The starting design was a 124-residue nanobody (VHH) directed at a bacterial DUF4276 family protein, of which the sequence here may be a single domain.

Target: MVKRRIILFSESLRLGHTVPQAIEQYSADARAVAQLLKNNITALQQDEIEIEARGFNGKKEFMAKLPIAVRDSFETFRHRSDEFEIFVVALSDSDTNDKSKITKIRRQLLRKIDHMLSERERARVHVMFAVQAIEAWVLADAQRLNEYLGVSNKAKHENEPEKIENPKQIVKNLFEQSRRKYTPLRLLELLPQLRISELQRCKHFNEFYNCITTIVNASGTRIS

Starting nanobody: QVQLQESGGGLVQAGGSLRLSCAASGRTFRFLNMGWFRQAPGKEREFVAAVNFNGGITYYADSVKGRFTISRDNAKNTVFLQMNSLKPEDTAVYYCAGGLAFSKRLRVSDALYWGKGTQVTVSS

Structure prediction before any mutation:
């Protein structure tokens, strides 16, 4: 049976020198999202399908280096295709809710990637967005954010979290109001415990989550 | 930051029982998946048991399943490991771990926080 592996890339900074050496190679965003998925998807929780979090040092490095990192991920496992089936999911903050700009960014990344991959490999690459940033997902679950901060009703329910401008700054302000500093470590503690049903009000979270569950739930190790 | 402190280790005869406790400091304990690892002399640190943040899901290493029980008390910021039917091969330093990427096969790299460890020695 060929084992499926998901490699999840994100653009946020890697965890710094204050974390165990084994997790220095993960970004806070990608590791937090991988933990959220493992908390909520049985096949990932049971390691029936592996998910591996990788990150870059910010948006500029992500955009510049992602295509080569994707190629290298497939190259690493090409000689082991009888053992592994690789899927790549790249997650980027959009920094906008303008659909045409998001489409343009997706096309730019995919065009660079397409030239480096076979048609079969290219079909296993998915470029996804957190709109306008991953902090919109944090704001989508106001109840859990308030619980985390130990406050009542500071974070308000958001019907359309993807319309929020500067969601990272809003999260930072809520932490400051609670006499806390918003750091990558706080994202790692908080994000995995947010409720999927609340996050699914974010259209682009829902697209991302459905992408992951489709990979996980695809029947059909094909017998040839 | 979360600080973890284990207690309850000691010397026990084979077949006996011990209960380990892990006290956690900090306001975020209730958001952390927690677990226990152990390290015998000359061996790598290995997974023993994990419990998710609200206590609803637990996992155990095969070597301890049925003998050990992990639990947590979020009101007291404490994780417990009840160890029954102890064997000499259970002799190790036991470490509390926090902030786990919760899965069936946990690794040392999956933890954000570690305690200092407590020695458990099982004599034959």
């Amino acid at each position: 049976m060929v084992k499926r592996r998901i490699i999840l890339f994100s653009e946020s900074l890697r965890l710094g020198h204050t974390v165990p050496q084994a997790i220095e190679q993960y970004s806070a965003d990608a590791r937090a999202v991988a933990q959220l998925l493992k908390n909520n998807i049985t096949a990932l929780q049971q390691d029936e399908i592996e998910i591996e979090a990788r990150g870059f040092n910010g948006k500029k490095e992500f955009m510049a280096k992602l295509p080569i990192a994707v190629r290298d991920s497939f190259e690493t496992f090409r000689h082991r295709s009888d053992e592994f089936e690789i899927f790549v999911v790249a997650l980027s903050d959009s920094d906008t809710n303008d659909k045409s700009k998001i489409t343009k960014i997706r096309r730019q990344l995919l065009r660079k990637i397409d030239h480096m991959l076979s048609e079969r490999e290219r079909a296993r690459v998915h470029v996804m967005f957190a709109v306008q940033a991953i902090e919109a997902w944090v704001l989508a679950d106001a109840q859990r954010l308030n619980e985390y901060l130990g406050v009542s009703n500071k974070a308000k329910h958001e019907n359309e979290p993807e319309k929020i401008e500067n969601p990272k700054q809003i999260v930072k302000n809520l932490f400051e109001q609670s006499r806390r500093k918003y750091t990558p470590l706080r994202l790692l503690e908080l994000l995995p415990q947010l409720r999927i049903s609340e996050l699914q009000r974010c259209k682009h979270f829902n697209e991302f989550y459905n992408c992951i569950t489709t990979i996980v739930n695809a029947s059909g190790t094909r017998i040839s | 930051q979360v600080q973890l402190q284990e207690s309850g280790g000691g010397l026990v005869q084979a077949g006996g029982s011990l209960r380990l406790s892990c006290a956690a400091s900090g306001r975020t304990f209730r958001f952390l998946n927690m677990g226990w690892f152990r390290q015998a002399p000359g061996k790598e640190r290995e997974f023993v048991a994990a419990v998710n943040f609200n206590g609803g899901i637990t996992y155990y290493a095969d070597s301890v399943k049925g003998r050990f029980t992990i639990s947590r008390d979020n009101a007291k910021n404490t994780v417990f490991l009840q160890m029954n039917s102890l064997k000499p091969e259970d002799t190790a330093v036991y470490y509390c771990a926090g902030g786990l990427a919760f899965s069936k096969r946990l690794r040392v790299s999956d933890a954000l926080y570690w305690g200092k460890g407590t020695q458990v020695t099982v004599s034959s």

Every structure described here, and every gain, loss or tie, was estimated by computation rather than measured. Numbering runs sequentially along each chain and follows no antibody scheme.

The nanobody sat across a mostly helical surface. Its CDR1 lay against target E147, Y148, E189, L190 and Q193, while CDR2 reached target Q193 on one side and Q45 and Q46 on the other. The middle of CDR3 ran along target Q45 to D47, and its far end rested near target R31, L185, L188 and E189.

## Candidate 1: N33Y

Binder N33, in CDR1, only grazed target N39 and Q193. Tyrosine there was strongly disfavored by the calculation relative to the start, and no reliable pose emerged. The position probably had less room for a ring than its light contacts suggested.

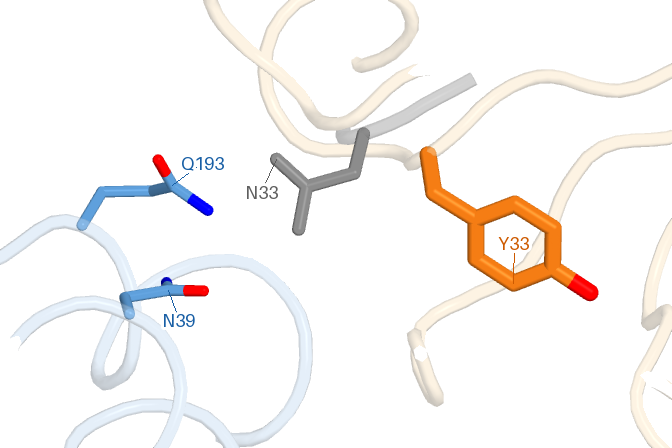
Binder N33Y beside target N39 and Q193, with the old side chain in gray, the new one in orange and target residues in blue. Each close-up shows one of several predicted models, with close polar atoms joined by dashes; only those that persist from model to model count as bonds in the text.

## Candidate 2: Y113M

At the end of CDR3, binder Y113 leaned on target L185 and hydrogen-bonded to target E189. With methionine, the modelled interaction got much weaker, and the nanobody could not be placed with confidence. Methionine is hydrophobic but has neither ring nor hydroxyl, and either loss could have mattered.

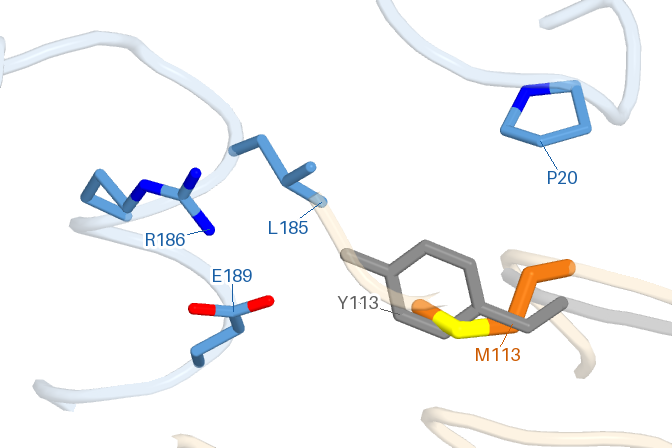
Binder Y113M with target P20, L185, R186 and E189.

## Candidate 3: R105K

Binder R105, in CDR3, lay against target D47 and made a backbone hydrogen bond to it. The lysine version performed about level with the start in silico and was not kept. It preserved the bond, lost the packing and brought its positive charge near target K3. A backbone bond depends little on the side chain, which may explain the tolerance.

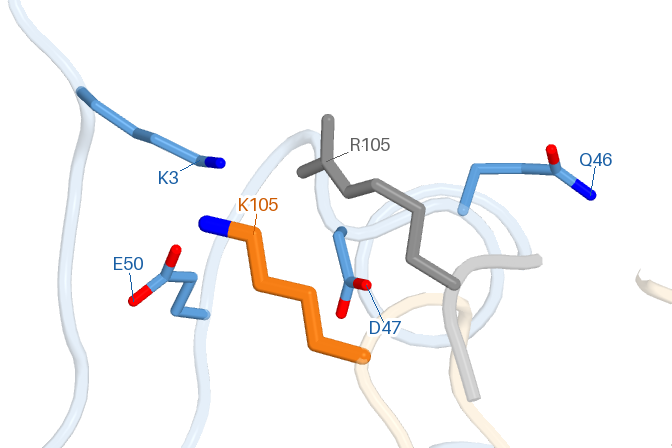
Binder R105K with target K3, Q46, D47 and E50.

## Candidate 4: G99D

This mutation put an aspartate at binder G99, a CDR3 residue in marginal contact with target Q35. It underperformed the start in silico and gave no trustworthy pose. So slight a contact explains little, though the loop may have needed glycine's small size or backbone freedom.

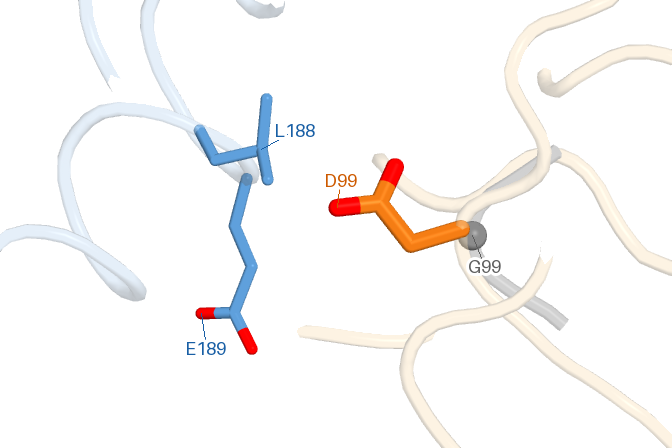
Binder G99D with target L188 and E189.

## Candidate 5: K104R

Binder K104, in CDR3, paired backbone to backbone with target Q45 and rested against target Q46. Arginine left the modelled interaction essentially unchanged, so the start remained the running best. The same contacts persisted, presumably because either long, basic side chain could lie along the target glutamine without disturbing the main chain.

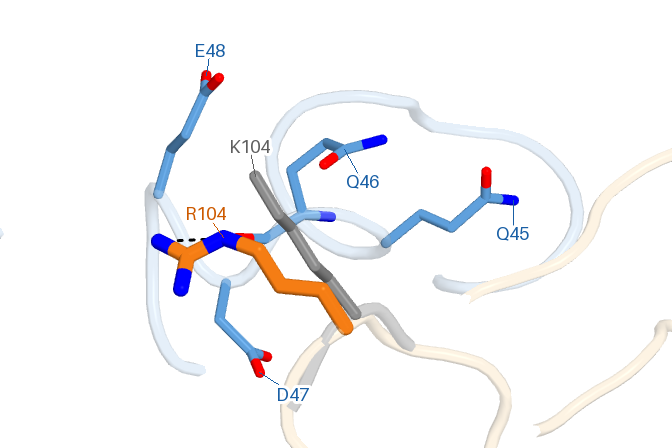
Binder K104R with target Q45, Q46, D47 and E48.

## Candidate 6: S103L

The neighboring binder residue, S103, sat against target Q45. The calculation heavily disfavored leucine in its place and found no convincing arrangement for the complex. A bulkier side chain may have crowded the stretch where CDR3 met the target's backbone.

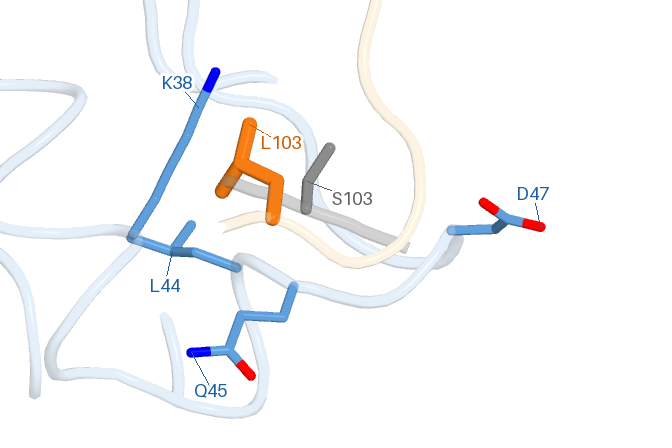
Binder S103L with target K38, L44, Q45 and D47.

## Candidate 7: T28D

In CDR1, binder T28 nestled against target Y148 and E189 and hydrogen-bonded to the latter. Aspartate made the modelled interaction far weaker and left the pose unresolved. The likely trouble was that a hydroxyl able to donate to the target glutamate had become a carboxylate that would repel it.

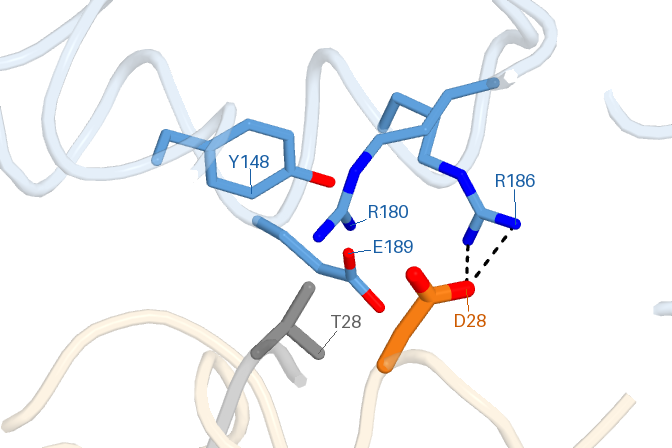
Binder T28D with target Y148, R180, R186 and E189.

## Candidate 8: L112E

Binder L112, in CDR3, made a hydrophobic contact with target L188. The glutamate candidate underperformed the start by a wide margin in silico, with no dependable pose. Pressing a charge against leucine would cost it water and offer little in return, a plausible reason for the drop.

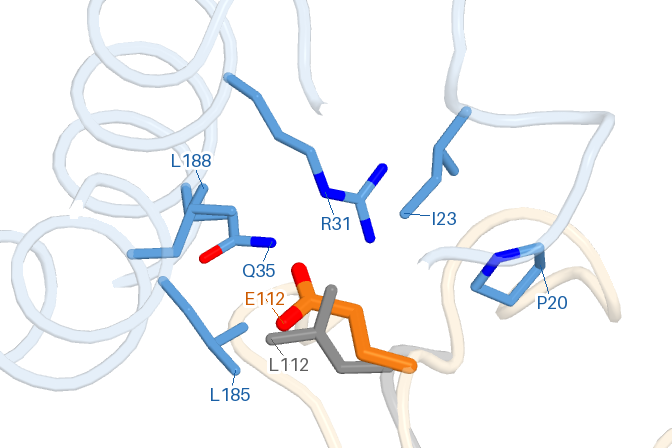
Binder L112E, overlaid on the earlier design's pose, with target residues including R31, Q35, L185 and L188.

## Candidate 9: F31H

Binder F31, in CDR1, lay among target E147, Y148, L190 and Q193, with a backbone hydrogen bond to Q193. Histidine was sharply disfavored by the calculation, and the docking became uncertain. Its smaller, more polar ring probably made a poor substitute against the target's tyrosine and leucine.

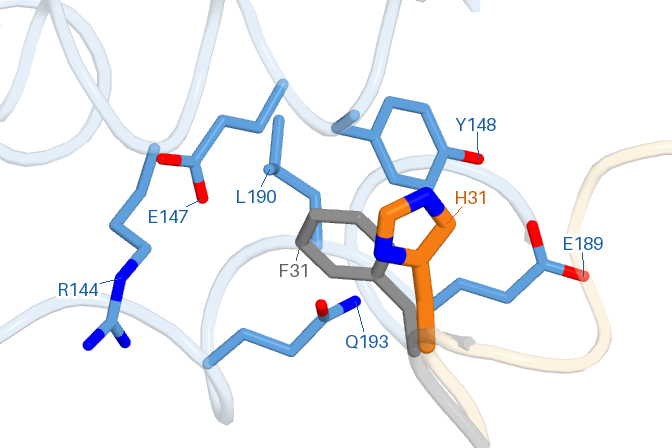
Binder F31H with target R144, E147, Y148, E189, L190 and Q193.

## Candidate 10: I57S

Binder I57, in CDR2, just brushed target Q45. With serine, the modelled interaction got stronger, and this candidate became the running best, carrying I57S forward. S57 itself had no consistent contact with the target, although binder N33 gained a hydrogen bond to target N39. The contacts do not really explain the improvement. Perhaps shedding a little-used hydrophobic side chain let the nearby loops settle differently.

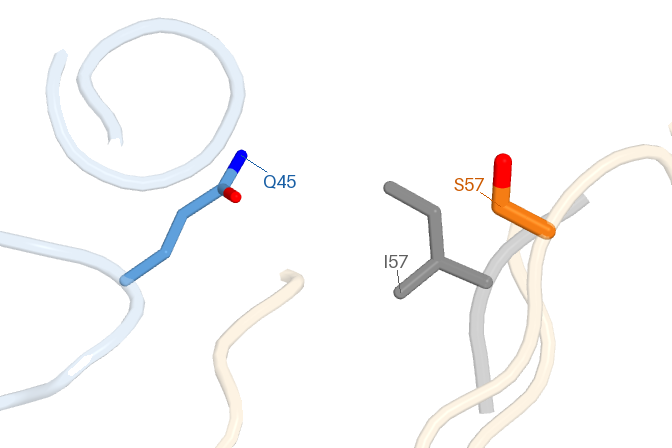
Binder I57S with target Q45.

## Candidate 11: T28H

Histidine replaced binder T28, which still touched target Y148 and E189 and hydrogen-bonded to E189. This candidate underperformed the running best in silico. H28 kept the packing but hydrogen-bonded to target R180 instead. Elsewhere, binder R105 picked up a backbone bond to target D47, and binder N33 lost a hydrogen bond it had made to target Q193 in the running best. Taken with the aspartate result, this suggested that a small donor facing target E189 suited the position.

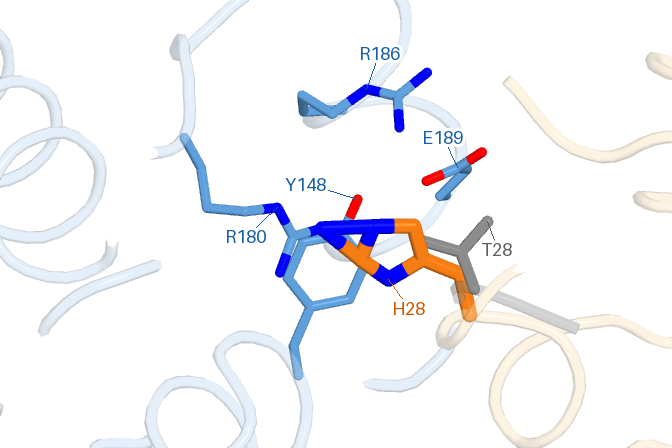
Binder T28H with target Y148, R180, R186 and E189.

## Candidate 12: F31Y

This mutation added a hydroxyl to binder F31, the ring lodged among target E147, Y148, L190 and Q193. The modelled interaction became much weaker than that of the running best, and no credible pose remained. The site seemed to lack either room or a partner for the hydroxyl, consistent with its response to the polar histidine ring.

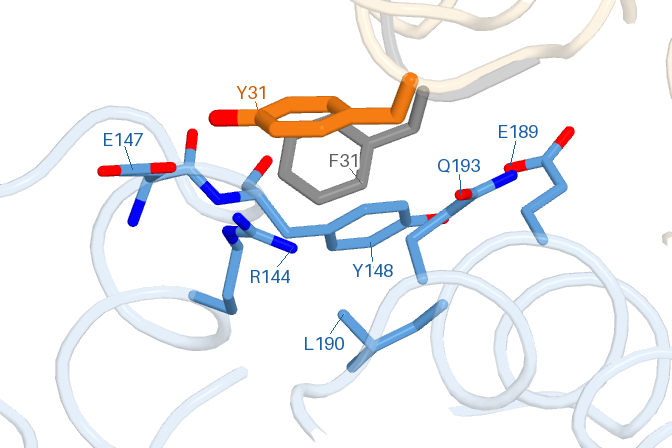
Binder F31Y, overlaid on the earlier design's pose, with target R144, E147, Y148, E189, L190 and Q193.

## Candidate 13: F53W

In the running best, binder F53 of CDR2 rested on target R144 and Q193. Tryptophan was disfavored by the calculation. It kept that packing and added a hydrogen bond to target Q193, while binder N33 lost its own bond to that residue. The larger ring may simply have traded one bond for another while fitting less comfortably.

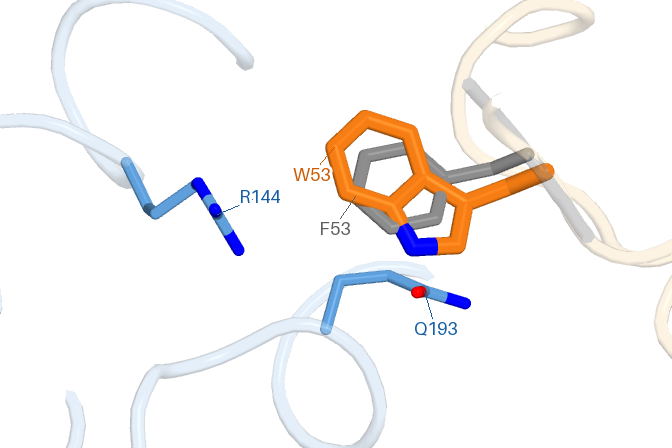
Binder F53W with target R144 and Q193.

## Candidate 14: A111L

Binder A111, in CDR3, made only glancing contact with target R31. In silico, the leucine candidate greatly underperformed the running best and could not be docked reliably. The contacts offer no clear cause, but the extra bulk might have distorted the loop just ahead of binder L112 and Y113.

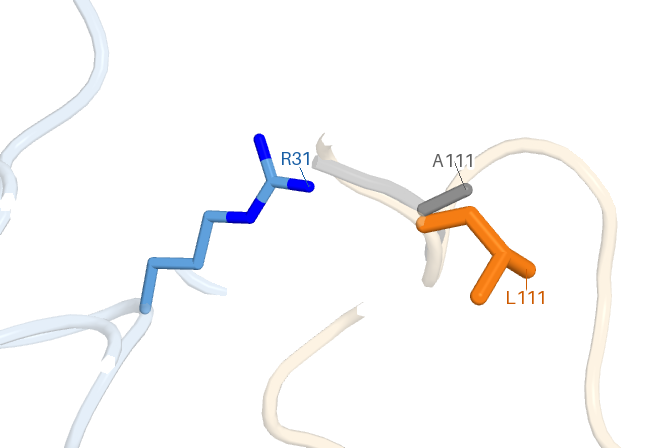
Binder A111L, overlaid on the earlier design's pose, with target R31.

## Candidate 15: F53R

Arginine replaced binder F53, the ring lying on target R144 and Q193. This candidate outperformed the running best in silico and took its place, so I57S+F53R went forward. R53 stayed against target Q193 and formed a salt bridge with target E147, although it also came near the positive target R144. The salt bridge apparently outweighed that repulsion, and it was something neither phenylalanine nor tryptophan could offer.

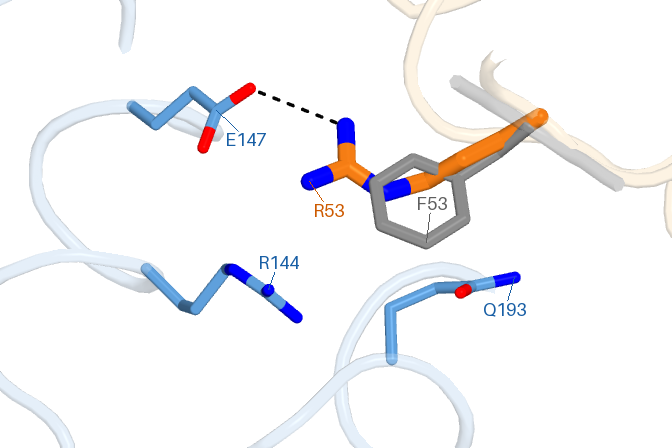
Binder F53R with target R144, E147 and Q193.

## Candidate 16: F31V

Binder F31 now touched target R144 as well as E147, Y148, L190 and Q193, and retained its backbone bond to Q193. Valine was strongly disfavored by the calculation, with no well-defined pose. Hydrophobicity alone was apparently not enough. Along with histidine and tyrosine, this pointed to a need for both the shape and the nonpolar character of a phenyl ring.

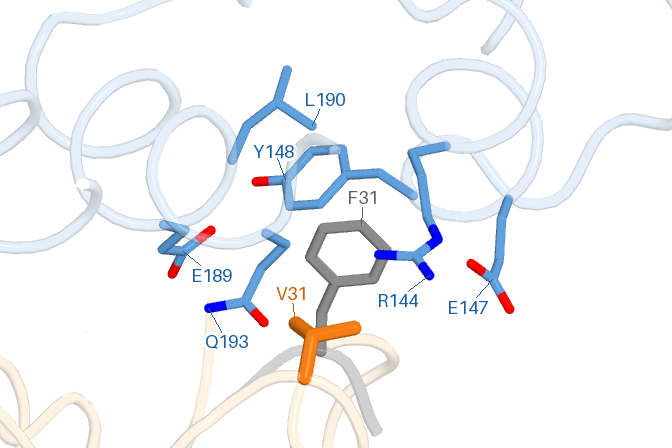
Binder F31V with target R144, E147, Y148, E189, L190 and Q193.

## Candidate 17: S103Q

In the running best, binder S103 lay against target Q45 and hydrogen-bonded to its backbone. With glutamine, the modelled interaction got weaker. Q103 touched target K38 and Q45 but lacked that bond, and the changes spread. Binder D110 gained a backbone bond to target Q35 and a salt bridge with target K38, and binder L112 reached target E189. Meanwhile, target Q193 lost its backbone bond with binder F31 and its packing with binder R53, and binder Y59 lost its hydrogen bond to target Q45. As with leucine, a larger side chain probably did not fit, here shifting the nanobody on its site.

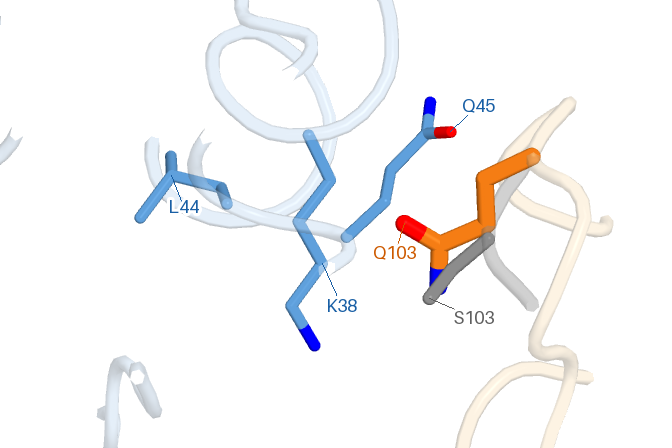
Binder S103Q with target K38, L44 and Q45.

## The best design

The best design overall was I57S+F53R, which far outperformed the start in silico. Its interface was predicted with moderate confidence.

Final nanobody: QVQLQESGGGLVQAGGSLRLSCAASGRTFRFLNMGWFRQAPGKEREFVAAVNRNGGSTYYADSVKGRFTISRDNAKNTVFLQMNSLKPEDTAVYYCAGGLAFSKRLRVSDALYWGKGTQVTVSS

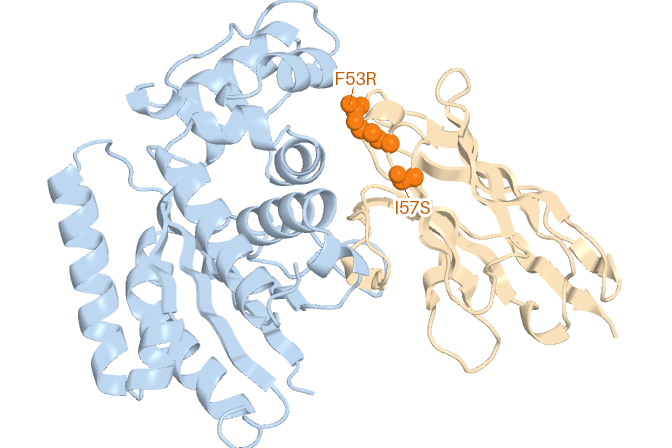
The whole final complex, with the target in pale blue, the binder in pale orange and the side chains changed by I57S+F53R as orange spheres.

## What this target wants from a binder

On the helical patch around target Y148, E189 and L190, the predictions favored phenylalanine at binder position 31 and a small hydrogen-bond donor, threonine, at 28. Nearby, they favored a hydrophobic binder L112 against target L185 and L188, and binder Y113, which in the final model lay on target L185 and E189 and hydrogen-bonded to R186 and E189. At binder 53, an arginine reaching target E147 was preferred to either aromatic residue tried.

Along target Q45 to D47, the predictions favored a close backbone approach, with a small serine at binder 103 and either lysine or arginine at 104 and 105. Binder Y59 also hydrogen-bonded to this stretch but was never varied. Serine was preferred to isoleucine at binder 57, despite making no lasting contact.

The changes to avoid, by these predictions, were acidic residues at binder 28, 99 and 112, a smaller or more polar side chain at 31, methionine at 113, and added bulk at 28, 33, 103 and 111. Light contact did not mean that a position was free to change, since binder N33, G99 and A111 hardly met the target, yet the larger residue tried at each weakened predicted binding.